Student: What surface of the target does this minibinder cover?

Tutor: Mainly a helical stretch of a MarR family transcriptional regulator from Eubacteriales, where glutamates lie beside exposed phenylalanines, plus the following loop. Structures and binding outcomes here are all computed, not measured.

Student: The target sequence is MLKAAEFFVGGQQLVRLNEKVIGEVSKDHGINATEMGILLFLSGNPSLDTAKDIVENRMMTKSSVSRAVDSLVRQGYIRTREDAFDRRITHLVLEEKADPVIELGMQAQEEAFFFLSRGISEKELENFCRIHTLIQENAREAMKSCGNKNERS

The starting binder is MSFLEKLRRSSPRERRRKLNGYSSEELLKALRRRAEERGGADLSMEQRREILEEVRAEFRERRREILEALEEE

Structure prediction before any mutation:
Amino acid sequence: MLKAAEFFVGGQQLVRLNEKVIGEVSKDHGINATEMGILLFLSGNPSLDTAKDIVENRMMTKSSVSRAVDSLVRQGYIRTREDAFDRRITHLVLEEKADPVIELGMQAQEEAFFFLSRGISEKELENFCRIHTLIQENAREAMKSCGNKNERS
Amino acid sequence: MSFLEKLRRSSPRERRRKLNGYSSEELLKALRRRAEERGGADLSMEQRREILEEVRAEFRERRREILEALEEE
């Protein structure tokens, strides 16, 4: 029987695993796991391209996102673009230099998922992916509710 | 309205993006099928890495061939 606390602990373990696998690739390219995670996020979520989007979807502080973005810009992996309507909003644009690094990070995640999916039938995996998508959608909706009520930082 | 037809109508950058997504899904299917043929859940980490390298090499070649075929037109 799955308990709510066990579900959330398991989620944290998956986050730590992802950081480990993408961090190994990151070393060869002068970036840390956080910076690699931002590159992978931007690549997989082209409509979520602001620092605010990263803060909200990766549960990072504004200061840590700012430091990582500054580092990625200095190294030529991303560039910034000012929003047309609110100049305080910065859009992040992937540069071509990021493409091979992102591909290596995606490959590391694919390898990890290949291992994680062992012992799971194709039918069970299909069901899990559908359920996982639904849970992710519900979590995103719940975060909007909590964020609106608890926004003081 | 096939996947290949959609690729033919896409720009070169869009083709690579769409093909990367397609290749990732098919890669996982191939990895899992190959693993099931060779012992399933009982495979060691080293055996899984061997499968991974085999399948990645096949998919790199397949991706190269698809991109070349599309650019001929």

Each round mutates the parent, the best binder so far. Take Leu31→Phe/Arg56→Lys. Leu31 packs on the target's Phe114, and Arg56 hydrogen-bonds to its Gln107 backbone. Should this pair be avoided?

Tutor: Yes, predicted binding drops sharply, and no reliable pose emerges. Phenylalanine may crowd Phe114, or the shorter lysine may miss its partner.

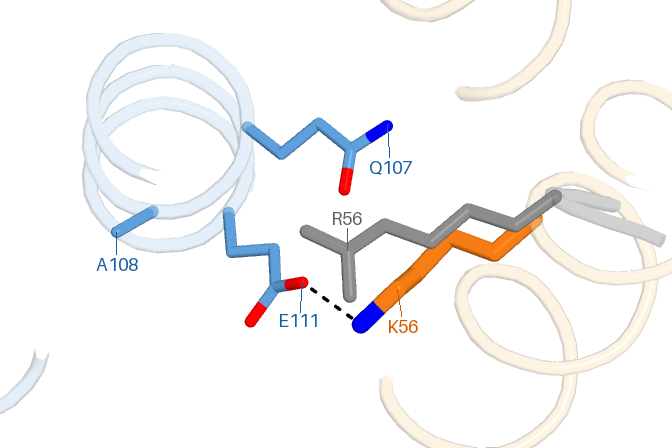
Arg56→Lys near the target's Gln107 and Glu111, with the old side chain gray, the new one orange and target residues blue. These views use one predicted model apiece and draw its polar contacts as dashes; a bond that most other predictions lack is treated as absent in the text.

Student: Leu27 grazes the target's Glu110, while Arg48 lies against its Phe114 and Arg118. Does Leu27→Phe/Arg48→Ile improve recognition?

Tutor: No, predicted recognition worsens, and the placement is uncertain. Isoleucine branches close to the backbone and may suit this helix poorly, but either mutation could be responsible.

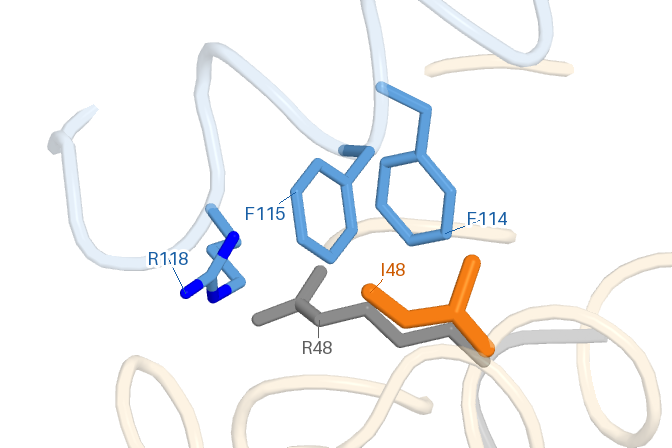
Arg48→Ile beside the target's Phe114, Phe115 and Arg118.

Student: Leu31 rests on the target's Phe114, and Leu52 on its Glu111. True or false: Leu31→Val/Leu52→Arg would outperform the parent.

Tutor: False, it is predicted to fall far behind, without a dependable pose. Shortening one leucine and charging the other may strip away nonpolar packing.

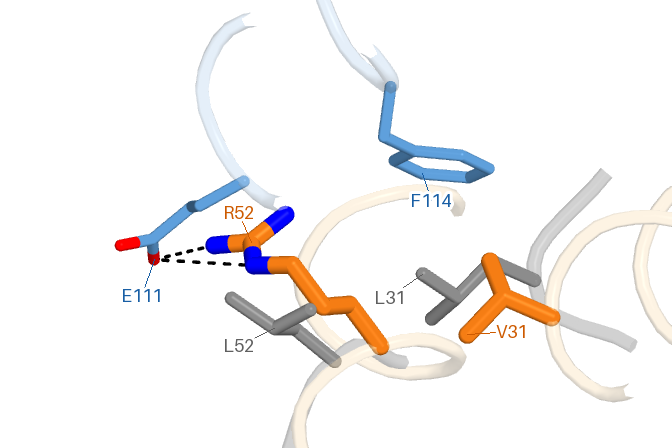
Leu52→Arg and Leu31→Val near the target's Glu111 and Phe114.

Student: Should Leu28→Phe/Ala41→Pro be avoided? Leu28 packs on the target's Phe113, and Ala41, in a loop, brushes its Gly119.

Tutor: Not necessarily; it's predicted to be neutral, so the parent stays. The pose shifts: Phe28 meets the target's Glu110, and Pro41 lies along Gly119 to Ser121, forming a backbone hydrogen bond. The binder's Arg32 loses its hydrogen bonds to the target's Ser117 and Ile120, perhaps cancelling the gains.

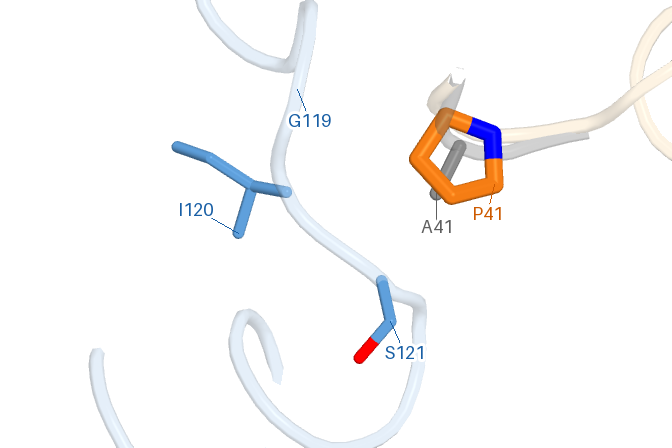
Ala41→Pro by the target's Gly119, Ile120 and Ser121, with the old binder laid onto the new pose.

Student: Does Leu28→Glu/Met45→Asp/Arg48→Leu/Arg49→Gln improve recognition? In order, the old residues touch the target's Phe113, Phe115, Phe114 with Arg118, and, faintly, Glu111.

Tutor: No, predicted recognition is much worse, with no credible pose. Carboxylates facing aromatic rings are plausible culprits, since burying a charge is costly.

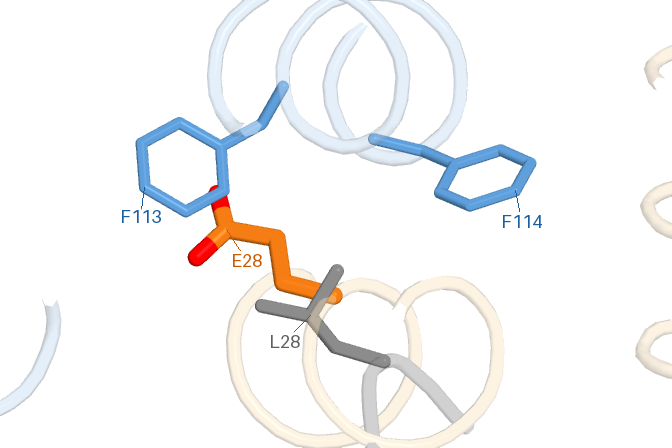
Leu28→Glu near the target's Phe113 and Phe114, with the variant laid onto the parent's pose.

Student: Glu25 has no lasting contact, and Leu27 only skims the target's Glu110. True or false: Glu25→Lys/Leu27→Tyr would outperform the parent.

Tutor: True, it is predicted to, and becomes the parent. Tyr27 packs along the target's Gln107, Glu110 and Glu111, hydrogen-bonding to Glu111. A ring can cover the stems of those side chains while its hydroxyl meets a carboxylate. That seems the likelier cause, though Lys25, still without a partner, might help through charge.

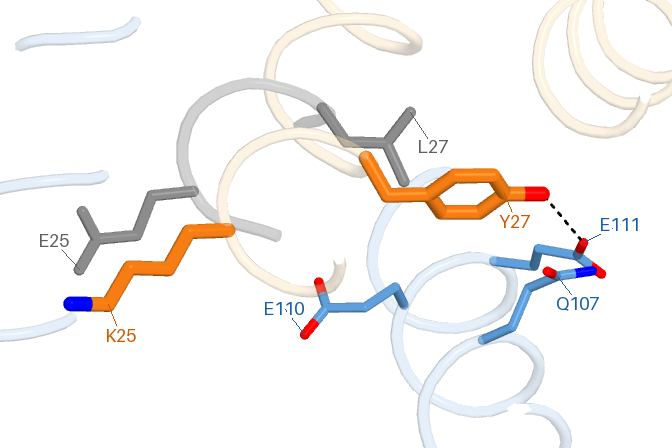
Leu27→Tyr and Glu25→Lys with the target's Gln107, Glu110 and Glu111.

Student: Should Arg13→Trp/Leu31→Val/Arg56→Glu/Arg63→His be avoided? Arg13 grazes the target's Val93, Leu31 contacts Phe114, and Arg56 and Arg63 form salt bridges with Glu111 and Glu103.

Tutor: Yes, predicted binding falls steeply, leaving the pose unresolved. Removing those arginines and adding a glutamate probably spoils the charge match with this acidic helix.

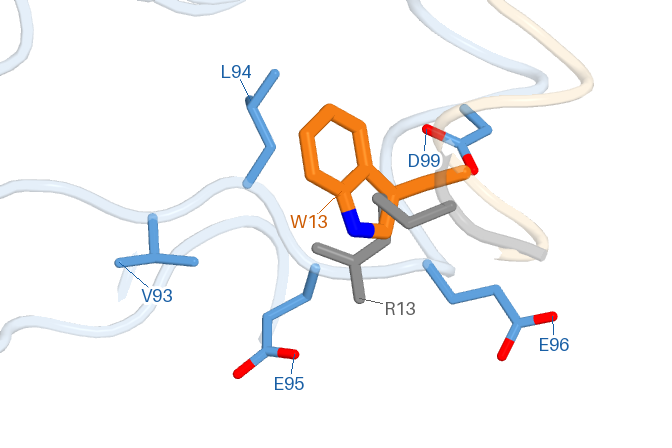
Arg13→Trp near the target's Val93, Glu96 and Asp99, with the variant laid onto the parent's pose.

Student: Arg48 packs on the target's Phe114, Phe115 and Arg118, close to that arginine's positive charge. Phe59 has no steady contact. Does Arg48→Leu/Phe59→His improve recognition?

Tutor: Yes, predicted recognition improves, and both carry forward. Leu48 keeps the same neighbours, presumably without the repulsion, while His59 just reaches the target's Gln107. So leucine can work at 48, despite belonging to an earlier losing combination.

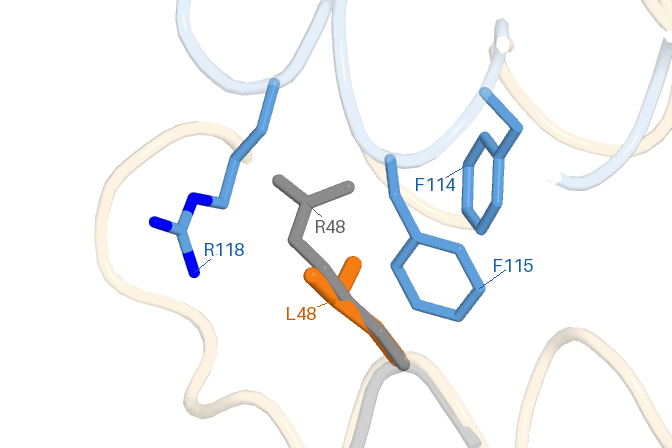
Arg48→Leu with the target's Phe114, Phe115 and Arg118.

Student: Arg16 forms a salt bridge with the target's Asp99, and Ala41 brushes its Gly119. True or false: Arg16→Lys/Ala41→Leu would outperform the parent.

Tutor: False, they roughly tie in the prediction, so neither mutation is kept. Lys16 preserves the bridge, and Leu41 packs on the target's Arg118 and Gly119, apparently adding little here.

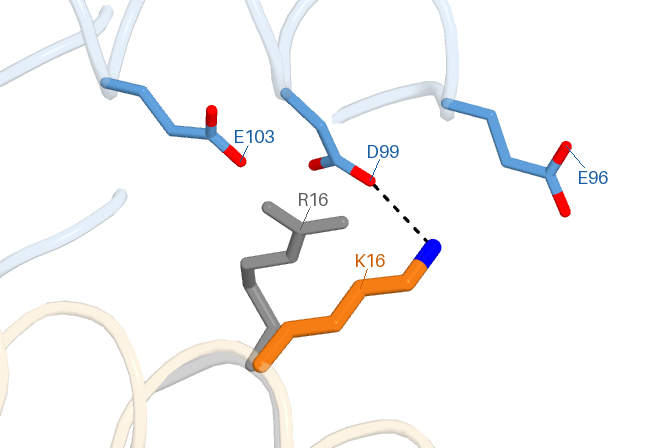
Arg16→Lys near the target's Glu96, Asp99 and Glu103.

Student: Should Arg16→Lys/Arg17→Lys/Gly21→Glu/Ser23→Ile be avoided? Arg16 pairs with the target's Asp99, Arg17 rests on Pro46, Gly21 grazes Met106, and Ser23 has no regular partner.

Tutor: No, it boosts predicted binding and becomes the parent. Lys16 holds the bridge, Lys17 covers the target's Gly44 and Pro46, and the binder's Arg13 also reaches Pro46. Glu21 and Ile23 add no real contact, although replacing glycine may steady the helix. No single mutation can take the credit.

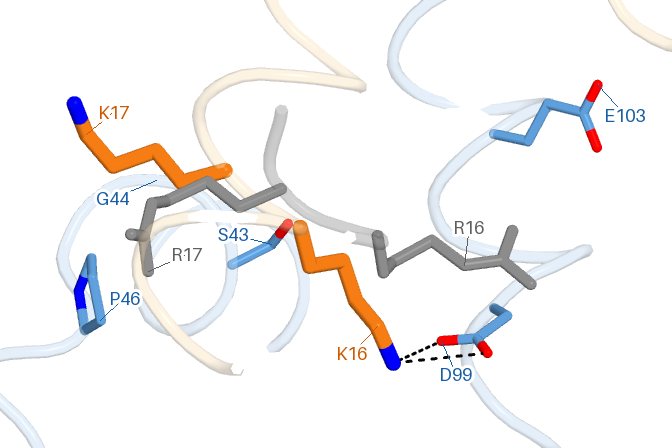
Arg17→Lys and Arg16→Lys near the target's Gly44, Pro46 and Asp99.

Student: Does Lys17→Arg/Ala41→Leu/Met45→Glu/Arg49→Gln improve recognition? Lys17 lies on the target's Gly44 and Pro46, Ala41 skims Arg118 and Gly119, Met45 packs on Phe115, and Arg49 has no stable contact.

Tutor: Yes, predicted recognition improves, and all four carry forward. Arg17 keeps the same partners, Leu41 settles against Arg118 and Gly119, and Glu45 and Gln49 make no steady contact. The binder's Leu31 and Arg56 gain packing on the target's Glu111 and Gln107. Leu41 appeared in a tie earlier, so the benefit may depend on the combination.

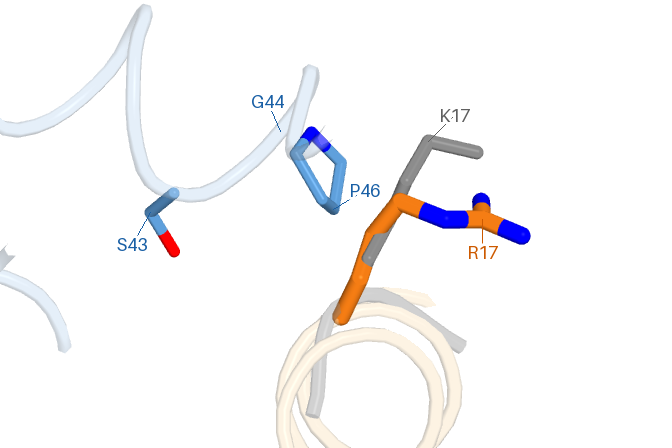
Lys17→Arg beside the target's Ser43, Gly44 and Pro46.

Student: Neither Lys6 nor Glu71 steadily touches the target. True or false: Lys6→Glu/Glu71→Ala would outperform the parent.

Tutor: False, a tie is predicted, and the parent stays. The replacements also sit away from the interface, which probably explains it.

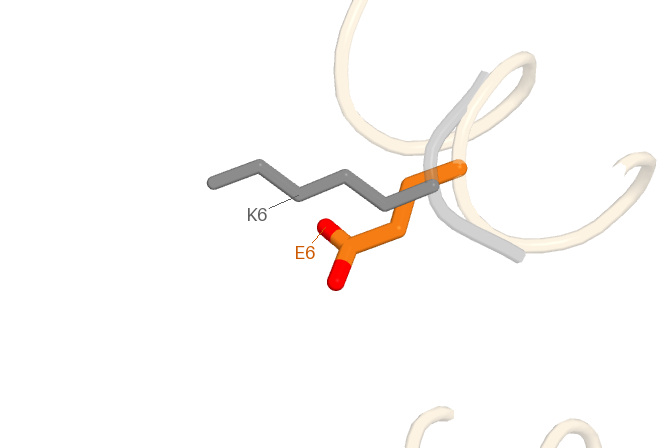
Lys6→Glu, with no target residue close enough to draw.

Student: Ser24 packs on the target's Glu110, and Leu48 on its Phe114. Should Ser24→His/Leu48→Tyr be avoided?

Tutor: Yes, predicted binding drops greatly. Yet His24 touches the target's Met106, Gln107 and Glu110, and Tyr48 packs on Phe114 and Phe115 and hydrogen-bonds to the Glu111 backbone. The binder's Arg17 and Arg56 lose some packing, so the larger rings may disturb the fit, but the contacts don't fully explain the drop.

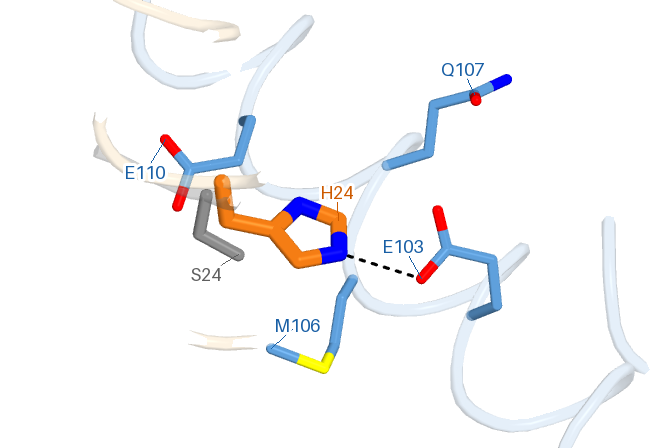
Ser24→His near the target's Met106, Gln107 and Glu110.

Student: Tyr27 spans the target's Gln107, Glu110 and Glu111, and Arg63 pairs with its Glu103. Does Tyr27→Gly/Arg63→Gln improve recognition?

Tutor: No, predicted recognition is far poorer, with no convincing pose. Glycine removes the ring and may loosen the helix, while glutamine cannot make a salt bridge.

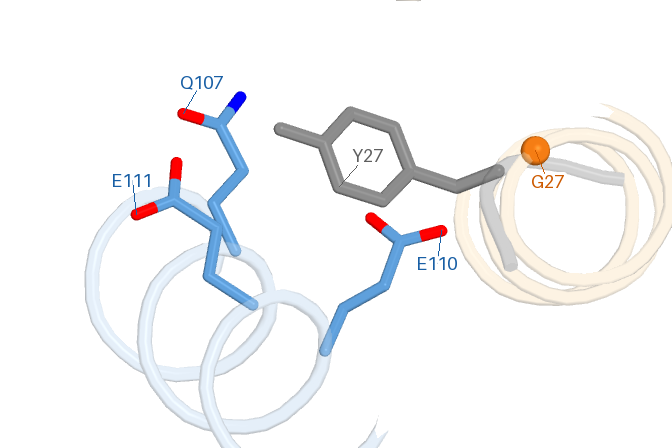
Tyr27→Gly by the target's Gln107, Glu110 and Glu111.

Student: Lys16 pairs with the target's Asp99, Tyr27 bonds to Glu111, and Leu28 covers Phe113 and Phe114. Arg32 packs on the target's Phe114 and Leu125, hydrogen-bonds to Ser117 and Ile120, and bridges to Glu122. True or false: Lys16→Asn/Tyr27→Phe/Leu28→Phe/Arg32→Tyr would outperform the parent.

Tutor: False, it is expected to do far worse, and its position is uncertain. Tyrosine probably cannot reproduce arginine's network, but the hydroxyl at 27 and the charge at 16 disappear too.

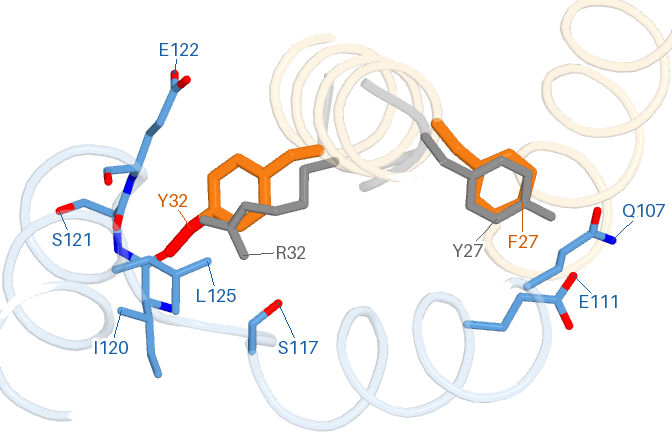
Arg32→Tyr and Tyr27→Phe near the target's Glu111, Ser117, Ile120 and Glu122.

Student: Should Lys16→Leu/Leu52→Tyr be avoided? Lys16 bridges to the target's Asp99, and Leu52 rests on its Glu111.

Tutor: Yes, predicted binding drops. Leu16 touches Asp99 without a salt bridge, and Tyr52 reaches Phe114 as well as Glu111. The added packing may not repay the lost charge pair, and the binder's Arg17 and Arg56 also lose some contact.

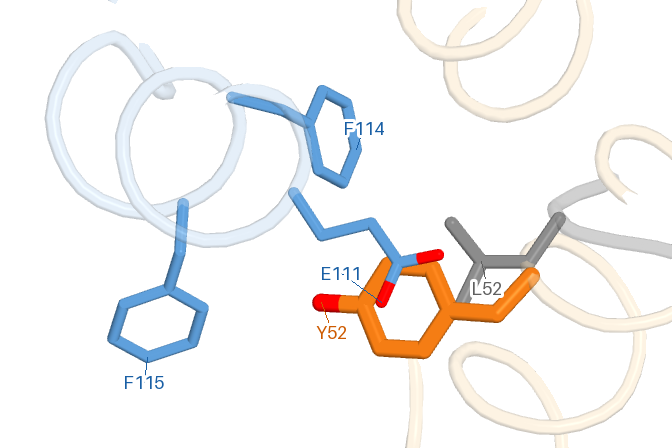
Leu52→Tyr with the target's Glu111, Phe114 and Phe115.

Student: Does Glu14→Lys/Leu28→Met/Arg32→Tyr/Arg63→Met improve recognition? Glu14 grazes the target's Pro46, Leu28 covers Phe113 and Phe114, Arg32 holds its network around Ser117, and Arg63 pairs with Glu103.

Tutor: No, predicted recognition worsens greatly, and no trustworthy pose remains. Losing the arginines is the likeliest reason: every variant replacing either fares much worse, though always alongside other mutations.

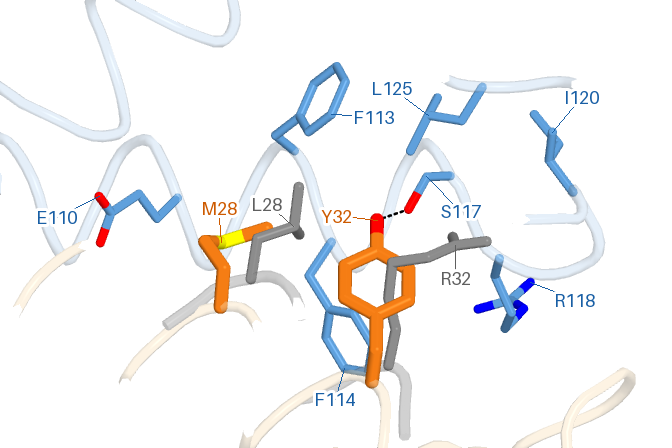
Arg32→Tyr and Leu28→Met near the target's Phe113, Phe114, Ser117 and Leu125.

Student: Which design comes out best?

Tutor: The parent established by Lys17→Arg/Ala41→Leu/Met45→Glu/Arg49→Gln, predicted to bind far better than the start, with a confidently modelled interface. Its sequence is MSFLEKLRRSSPRERKRKLNEYISKEYLKALRRRAEERGGLDLSEEQLQEILEEVRAEHRERRREILEALEEE

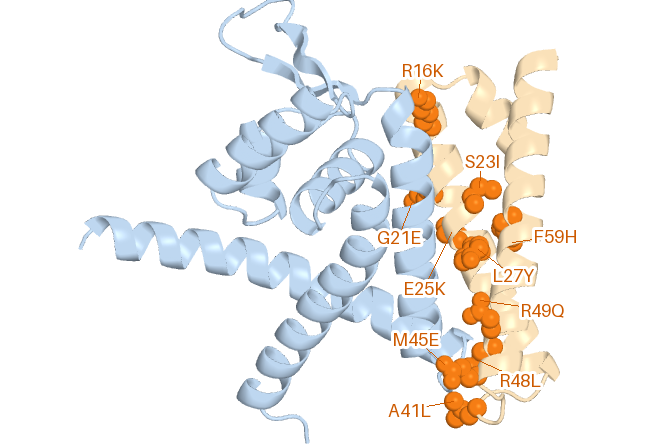
The final complex, with the target pale blue, the binder pale orange and side chains differing from the start as orange spheres.

Student: What does this target want from a binder?

Tutor: The predictions favor a nonpolar centre flanked by matched charges. Binder leucines 28, 31 and 48, with Ala35, surround the target's Phe114, while Leu52 rests on its Glu111 and Leu41 on its loop. A tyrosine at 27 offers both packing and a hydrogen bond along the acidic helix.

They also favor arginine at binder positions 32, 56 and 63, facing the target's Glu122, Glu111 and Glu103, and lysine or arginine at 16 for its Asp99. Combinations that remove those charges, put acid at 28, change Leu31 or add rings at 24 and 48 all fare poorly. Since mutations come in groups, each single-position preference remains an inference.